Biochemist: The target is the ribonuclease VapC from Verrucomicrobiota: MPAFLLDTNVLSEIRKGPSRAQPEVWQWWLAMKDQPLFLSVMTLGEIRKGIDRIASRDQPQALLLERWLEEVKESFKAQLIDITPAIAERWGRLQAIRVLPEVDALLASTALHHDLTLVTRNEVDFDGLGVRVLNPFLKG

The starting nanobody is: EVKLVESGGGLVQPGGSLRLSCAASGSIRRLLWMGWYRQTPGKQRDLVADIDEDGDTGYGDSVKGRFTISRDNTKNTVYLQMNSLKPEDTAVYYCYGLKNFLKIYWGQGTQVTVSS

In silico complex, binder last:
């Protein structure tokens, strides 16, 4: 039974809705939304970083993203995965043998620990780590 | 529980106009996205139009320029103004609503028939 860990790029694409989202991503979402879908708490952090980086440049967009962040927290409540000691140790082991951006390594470690399929646009960044990866942005 | 109620379908001649309405009722007063899909027998549902809570709109390619979606947030209702109707617009039109990222609600559908 498949269970999925979504990255921020996938979630951001779904936010655009059926008319603006890339059709392959939206069709994947529509087919899979009733399956177990999870987020890392680090995805909340990435969204917050994005909001705060644009707040002085584009306040209307920042306010829209604030609402989005609240909807993400409400939608995924019990499906938000903390960085536990076990995941943190897995992260440390991974970073010792393979250099990755820290959040990517945390996502891979979370997915490995919980036996989840990582859903991401950047599937090749995770080659060789033993994590199952799905890229819904690819055609066909 | 959310109920979506479509109205305004019917029979119209080519070149004519119809206005569809979709009201959300039940325990929800506001949906993040509302919109319309349509389906002909034996085919998948096709996106017609959608509108988010801020009023941003999107349209399927085959209806762009002819259909206009709008939203009344006080009534939690969307409207689809369909102009310059063509026989290929004949379909069952389904309203949909998205409360949050995990819940999509569908209406029962309303028939639109464009025939001379």
């Amino acid at each position: 039974m498949p269970a999925f860990l979504l990255d921020t790029n996938v979630l951001s694409e779904i936010r655009k809705g059926p008319s603006r989202a890339q059709p392959e991503v939206w069709q994947w979402w529509l087919a899979m939304k009733d399956q177990p879908l999870f987020l890392s708490v680090m995805t909340l952090g990435e969204i917050r970083k994005g909001i705060d980086r644009i707040a002085s440049r584009d306040q209307p967009q920042a306010l829209l993203l604030e609402r989005w962040l609240e909807e993400v927290k409400e939608s995924f409540k019990a499906q938000l995965i903390d960085i536990t000691p076990a995941i943190a140790e897995r992260w440390g082991r991974l970073q010792a043998i393979r250099v990755l951006p820290e959040v990517d390594a945390l996502l891979a470690s979370t997915a490995l620990h919980h036996d989840l399929t990582l859903v991401t646009r950047n599937e090749v960044d995770f080659d060789g780590l033993g994590v199952r990866v799905l890229n819904p942005f690819l055609k066909g | 529980e959310v109920k979506l109620v479509e109205s305004g379908g019917g029979l119209v001649q080519p070149g004519g106009s119809l206005r569809l309405s979709c009201a959300a009722s039940g325990s929800i007063r506001r949906l993040l996205w509302m919109g319309w899909y349509r389906q002909t027998p034996g085919k998948q549902r096709d996106l017609v139009a959608d509108i988010d809570e801020d009023g941003d709109t999107g349209y399927g390619d085959s209806v762009k320029g002819r259909f206009t979606i709008s939203r009344d947030n006080t009534k939690n209702t969307v409207y689809l103004q369909m102009n310059s109707l063509k026989p290929e617009d004949t379909a069952v039109y389904y309203c949909y609503g998205l409360k949050n990222f995990l819940k999509i609600y569908w209406g029962q559908g309303t028939q639109v028939t464009v025939s001379s």

Structural biologist: Every structure and binding outcome here is computed rather than measured.

Biochemist: Numbering each chain sequentially, what does the nanobody mutation set E53K/F101Y/K103T do?

Structural biologist: Predicted affinity rises sharply, making this the parent. The start has no reliable pose. Now Tyr101 in CDR3 nestles among the target's Ile14, Arg15, Trp68, Glu71, Ser75 and Phe76, hydrogen-bonding to Trp68 and through backbone contacts to Trp29 and Ser75. Lys53 in CDR2 forms a salt bridge with target Glu71, despite nearby Arg67, while Thr103 makes no lasting contact. This round alone cannot apportion the credit.

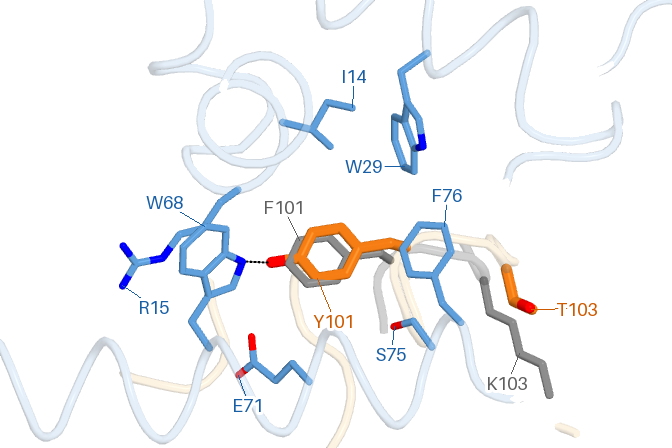
F101Y/K103T near target Ile14, Arg15, Trp29, Trp68, Glu71, Ser75 and Phe76, with old side chains gray, new ones orange and target residues blue. Each close-up shows one of several predicted models, with close polar atoms joined by dashes; only those that persist from model to model count as bonds in the text.

Biochemist: What about N100L in CDR3?

Structural biologist: Predicted affinity falls steeply. Asn100 rests against target Ser75, whereas leucine leaves no dependable pose. A small polar residue may suit this spot better.

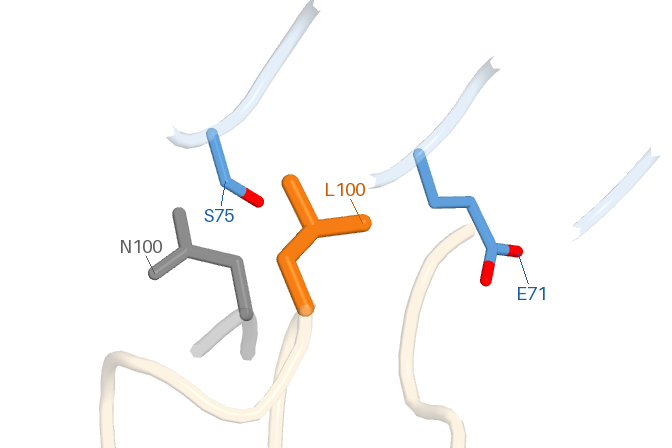
N100L beside target Glu71 and Ser75.

Biochemist: And Y101V?

Structural biologist: There is a large fall in predicted affinity, and the pose becomes uncertain. Valine is hydrophobic, but probably too short to fill the ring's pocket between the target's helices.

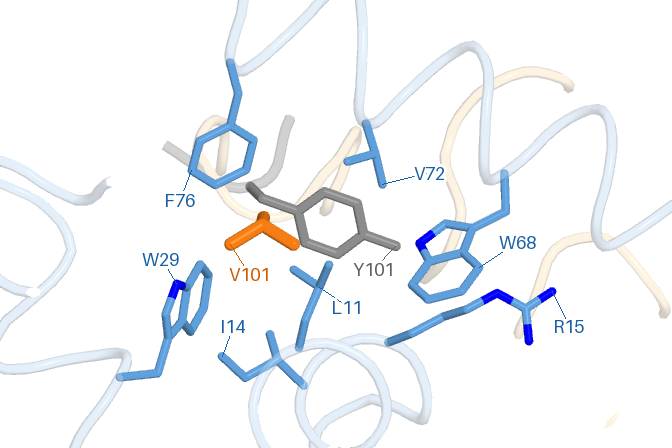
Y101V with target residues including Ile14, Trp29, Trp68 and Phe76.

Biochemist: How does D50Q in CDR2 fare?

Structural biologist: Predicted affinity falls a long way. Asp50 touches target Pro18 and hydrogen-bonds to both the side chain and backbone of Ser19. Glutamine touches both residues but loses the backbone bond, suggesting that the short carboxylate fits this loop better.

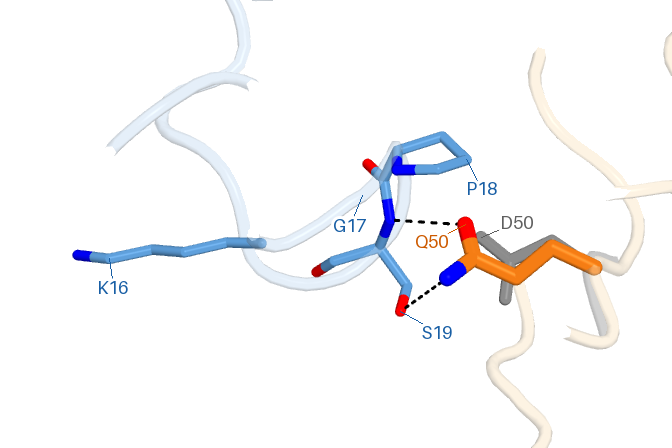
D50Q beside target Lys16, Gly17, Pro18 and Ser19.

Biochemist: What happens with Y96R in CDR3?

Structural biologist: It brings a steep fall in predicted affinity. Tyr96 only grazes target Pro18, yet arginine leaves no credible pose. That light contact hardly explains it, though a charge may be poorly tolerated here.

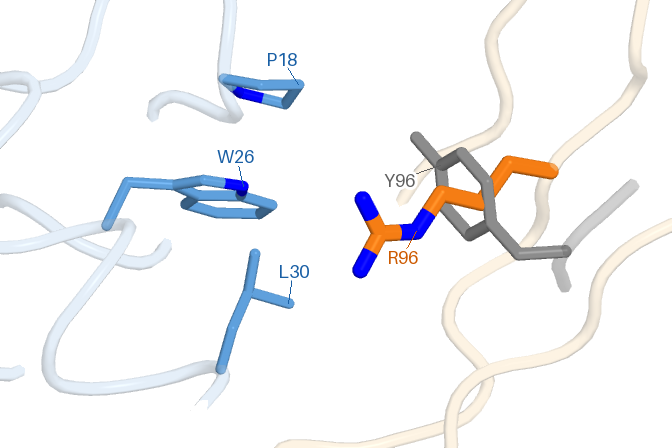
Y96R near target Pro18, Trp26 and Leu30.

Biochemist: And Y101N?

Structural biologist: Predicted affinity falls sharply, with no trustworthy pose. Asparagine can hydrogen-bond, but presumably cannot replace the ring's broad contact with target Ile14, Trp68 and Phe76.

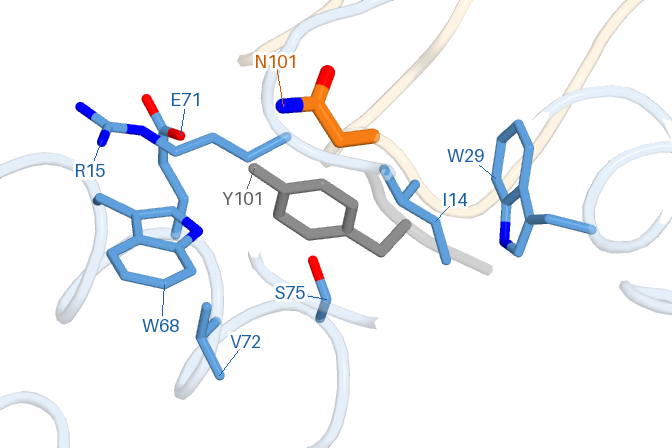
Y101N laid onto the parent's pose, with target residues including Ile14, Trp29 and Trp68.

Biochemist: What about Y101K?

Structural biologist: Again predicted affinity falls far, and no pose is convincing. Lysine has reach, but would bring a charge into a largely hydrophobic pocket beside target Arg15. All three replacements point to a need for the ring.

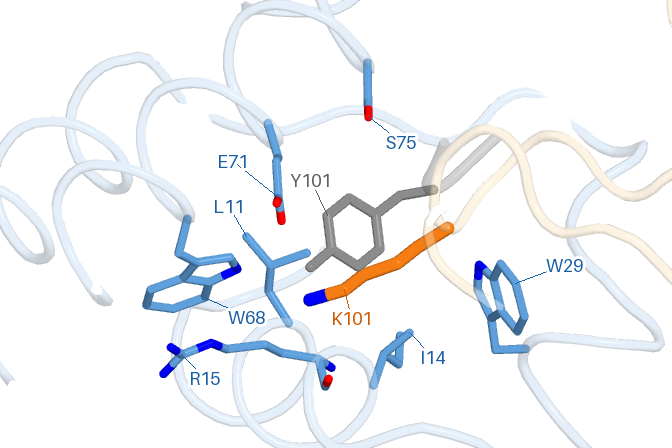
Y101K laid onto the parent's pose, with target residues including Arg15, Trp29, Trp68 and Glu71.

Biochemist: Next door, what does L102T do?

Structural biologist: Predicted affinity falls. Leu102 lies against target Leu37 and Phe76. Threonine keeps Phe76 and adds a hydrogen bond to the Ser75 backbone, but loses Leu37. The hydrophobic contact seems to be worth more than the new bond.

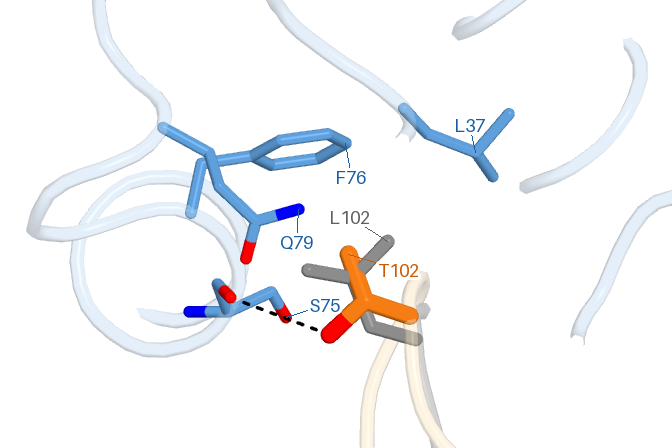
L102T among target Leu37, Ser75, Phe76 and Gln79.

Biochemist: And K53E, restoring the starting residue?

Structural biologist: The reversal makes predicted affinity fall. The salt bridge to target Glu71 goes, and glutamate merely brushes Arg67. Added contacts from Tyr96 to target Pro18 and Tyr101 to target Val72 do not compensate. Lysine thus helps in its own right, probably because pairing with Glu71 outweighs repulsion from Arg67.

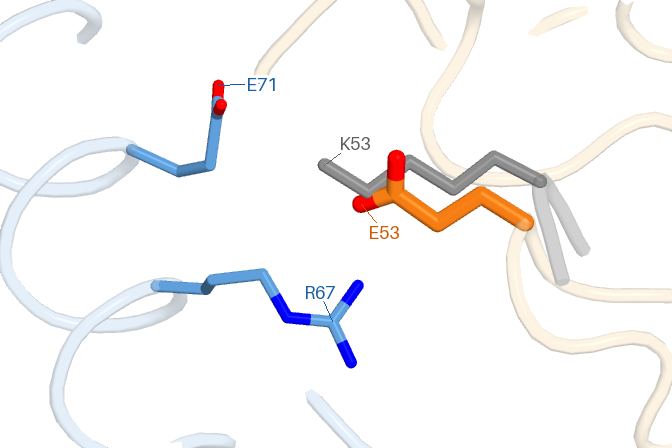
K53E near target Arg67 and Glu71.

Biochemist: How about T57E in CDR2?

Structural biologist: Predicted affinity is essentially unchanged, so the parent stays. Thr57 skims target Arg20, and glutamate gains a backbone hydrogen bond with it, but no salt bridge.

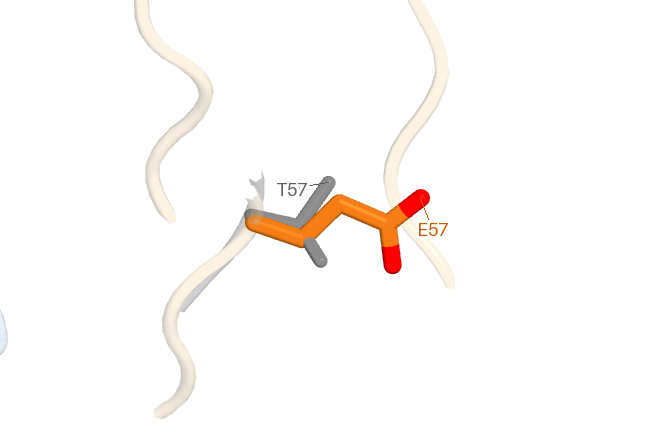
T57E, with no target residue close enough to draw.

Biochemist: What comes of W33F in CDR1?

Structural biologist: Predicted affinity rises, and this becomes the parent. Trp33 contacts target Gly17 and Pro18, and phenylalanine adds Lys16. The nanobody's Asp50, Tyr96 and Tyr101 also gain packing with Ser19, Pro18 and Val72, respectively. The smaller ring may let the surfaces settle closer.

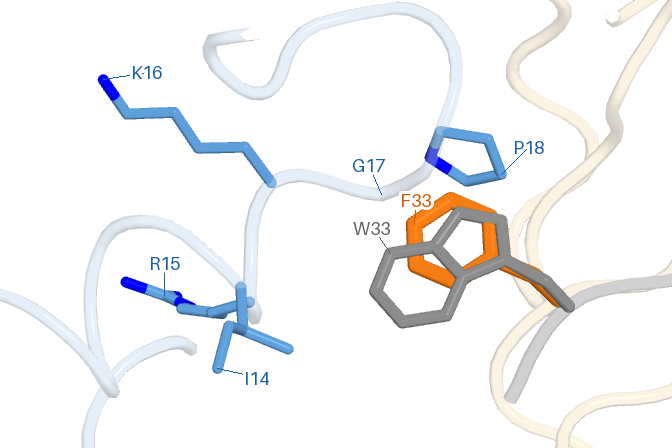
W33F beside the target stretch from Ile14 to Pro18.

Biochemist: What does N100L do on this parent?

Structural biologist: Predicted affinity again falls heavily, though a pose survives. Leucine swaps asparagine's packing on target Ser75 for a backbone hydrogen bond to it and contact with Glu74, while Ile104 gains target Leu30. However, Tyr101 loses its packing and backbone bond with Ser75, and Asp50 its packing on Ser19. Leucine appears to disturb its neighbor's fit.

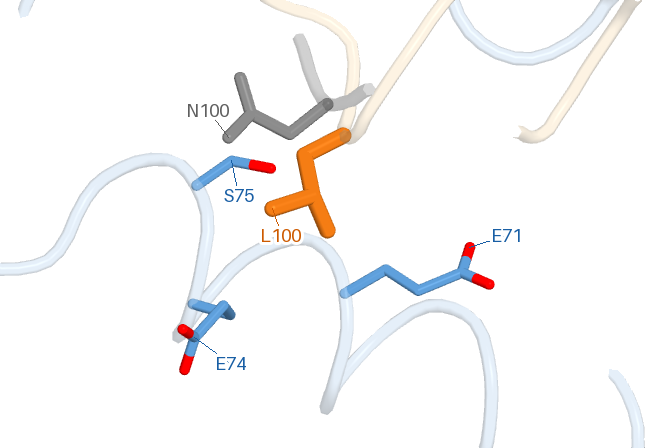
N100L near target Glu71, Glu74 and Ser75.

Biochemist: And T57P?

Structural biologist: Predicted affinity holds level, and Thr57 stays. Threonine has no consistent contact in this parent, and the proline variant's backbone hydrogen bond to target Arg20 brings no evident benefit.

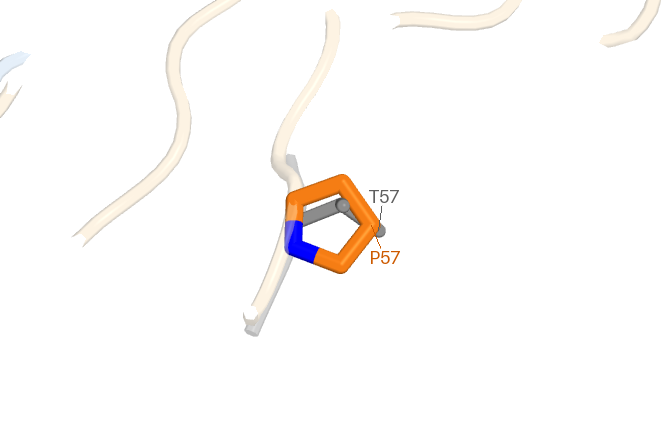
T57P, with no target residue near enough to show.

Biochemist: What about Y96F?

Structural biologist: A rise in predicted affinity makes this the parent. Both rings sit against target Pro18, and Ile104 loses contact with target Trp29, so the contacts do not explain the gain. Together with the arginine result, it suggests a preference for a nonpolar ring.

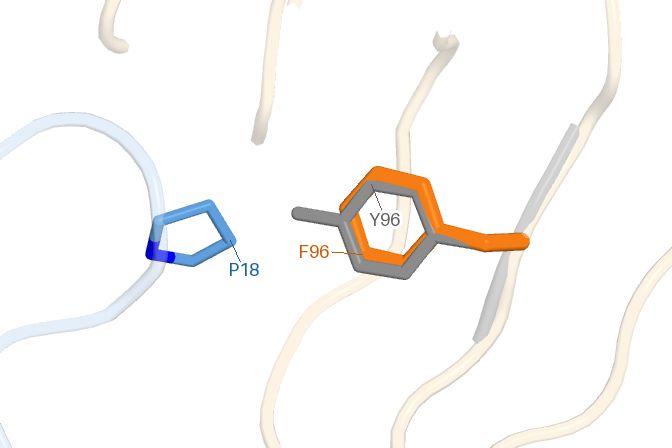
Y96F beside target Pro18.

Biochemist: How does L32D in CDR1 turn out?

Structural biologist: Predicted affinity falls substantially. Leu32 leans on target Glu71, while aspartate makes no stable contact. The salt bridges from Lys53 to target Glu71 and Asp54 to target Arg67 both disappear, and Leu98 shifts from target Trp29 to Trp26. Repulsion between aspartate and Glu71 plausibly unsettles this region.

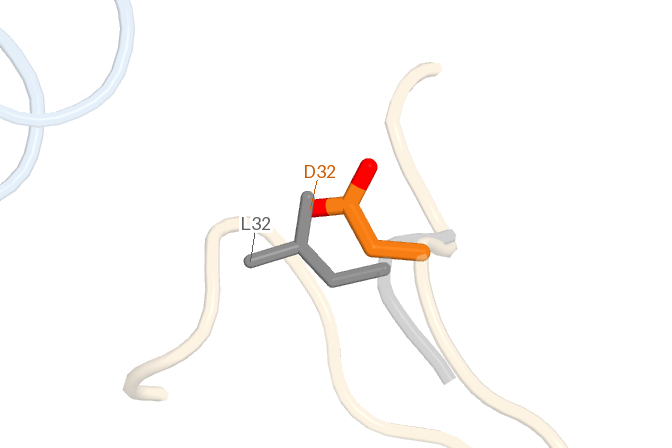
L32D with the parent laid onto the new pose and no target residue close enough to draw.

Biochemist: And T57P on the current parent?

Structural biologist: Once more, predicted affinity barely moves, and the parent stands. Proline gives the same backbone bond to target Arg20 where threonine has no lasting contact, so this position seems peripheral.

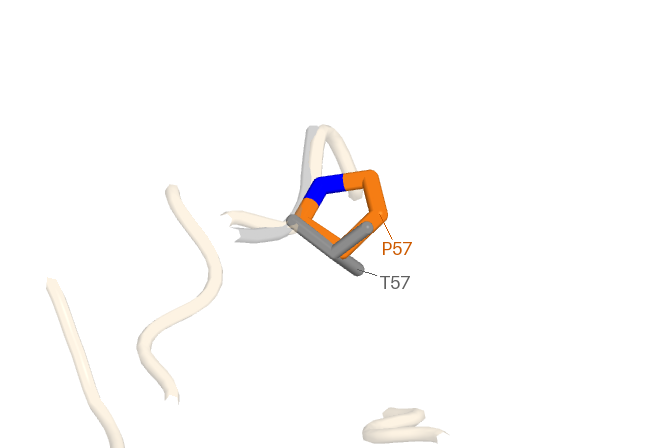
T57P, with no target residue within drawing range.

Biochemist: Which design is best overall?

Structural biologist: The one carrying W33F/E53K/Y96F/F101Y/K103T, with a confidently modelled interface and predicted affinity far above the start: EVKLVESGGGLVQPGGSLRLSCAASGSIRRLLFMGWYRQTPGKQRDLVADIDKDGDTGYGDSVKGRFTISRDNTKNTVYLQMNSLKPEDTAVYYCFGLKNYLTIYWGQGTQVTVSS

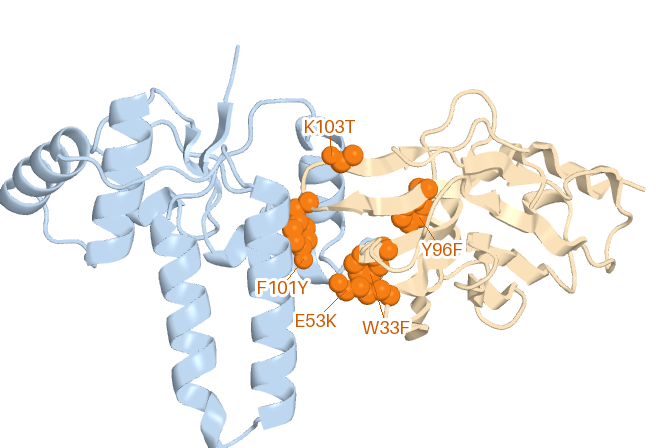
The final complex, with the target pale blue, the nanobody pale orange and side chains that differ from the start as orange spheres.

Biochemist: So what does this target want from a binder?

Structural biologist: The predictions favor tyrosine at nanobody position 101, filling the pocket lined by target Ile14, Arg15, Trp68, Val72 and Phe76. Flanking it, they favor polar Asn100 at target Ser75 and hydrophobic Leu102 against target Leu37 and Phe76.

At the target's Gly17 to Ser19 loop, they prefer phenylalanines at 33 and 96 against Pro18, with a short aspartate at 50 hydrogen-bonding to Ser19. Target Glu71 is best met by Leu32 and Lys53, while Asp54, never varied itself, pairs with target Arg67.

They disfavor nonaromatic residues at 101, leucine at 100, threonine at 102, glutamine at 50, arginine at 96 and negative charge at 32 or 53. Position 57 tolerates change but offers no predicted gain.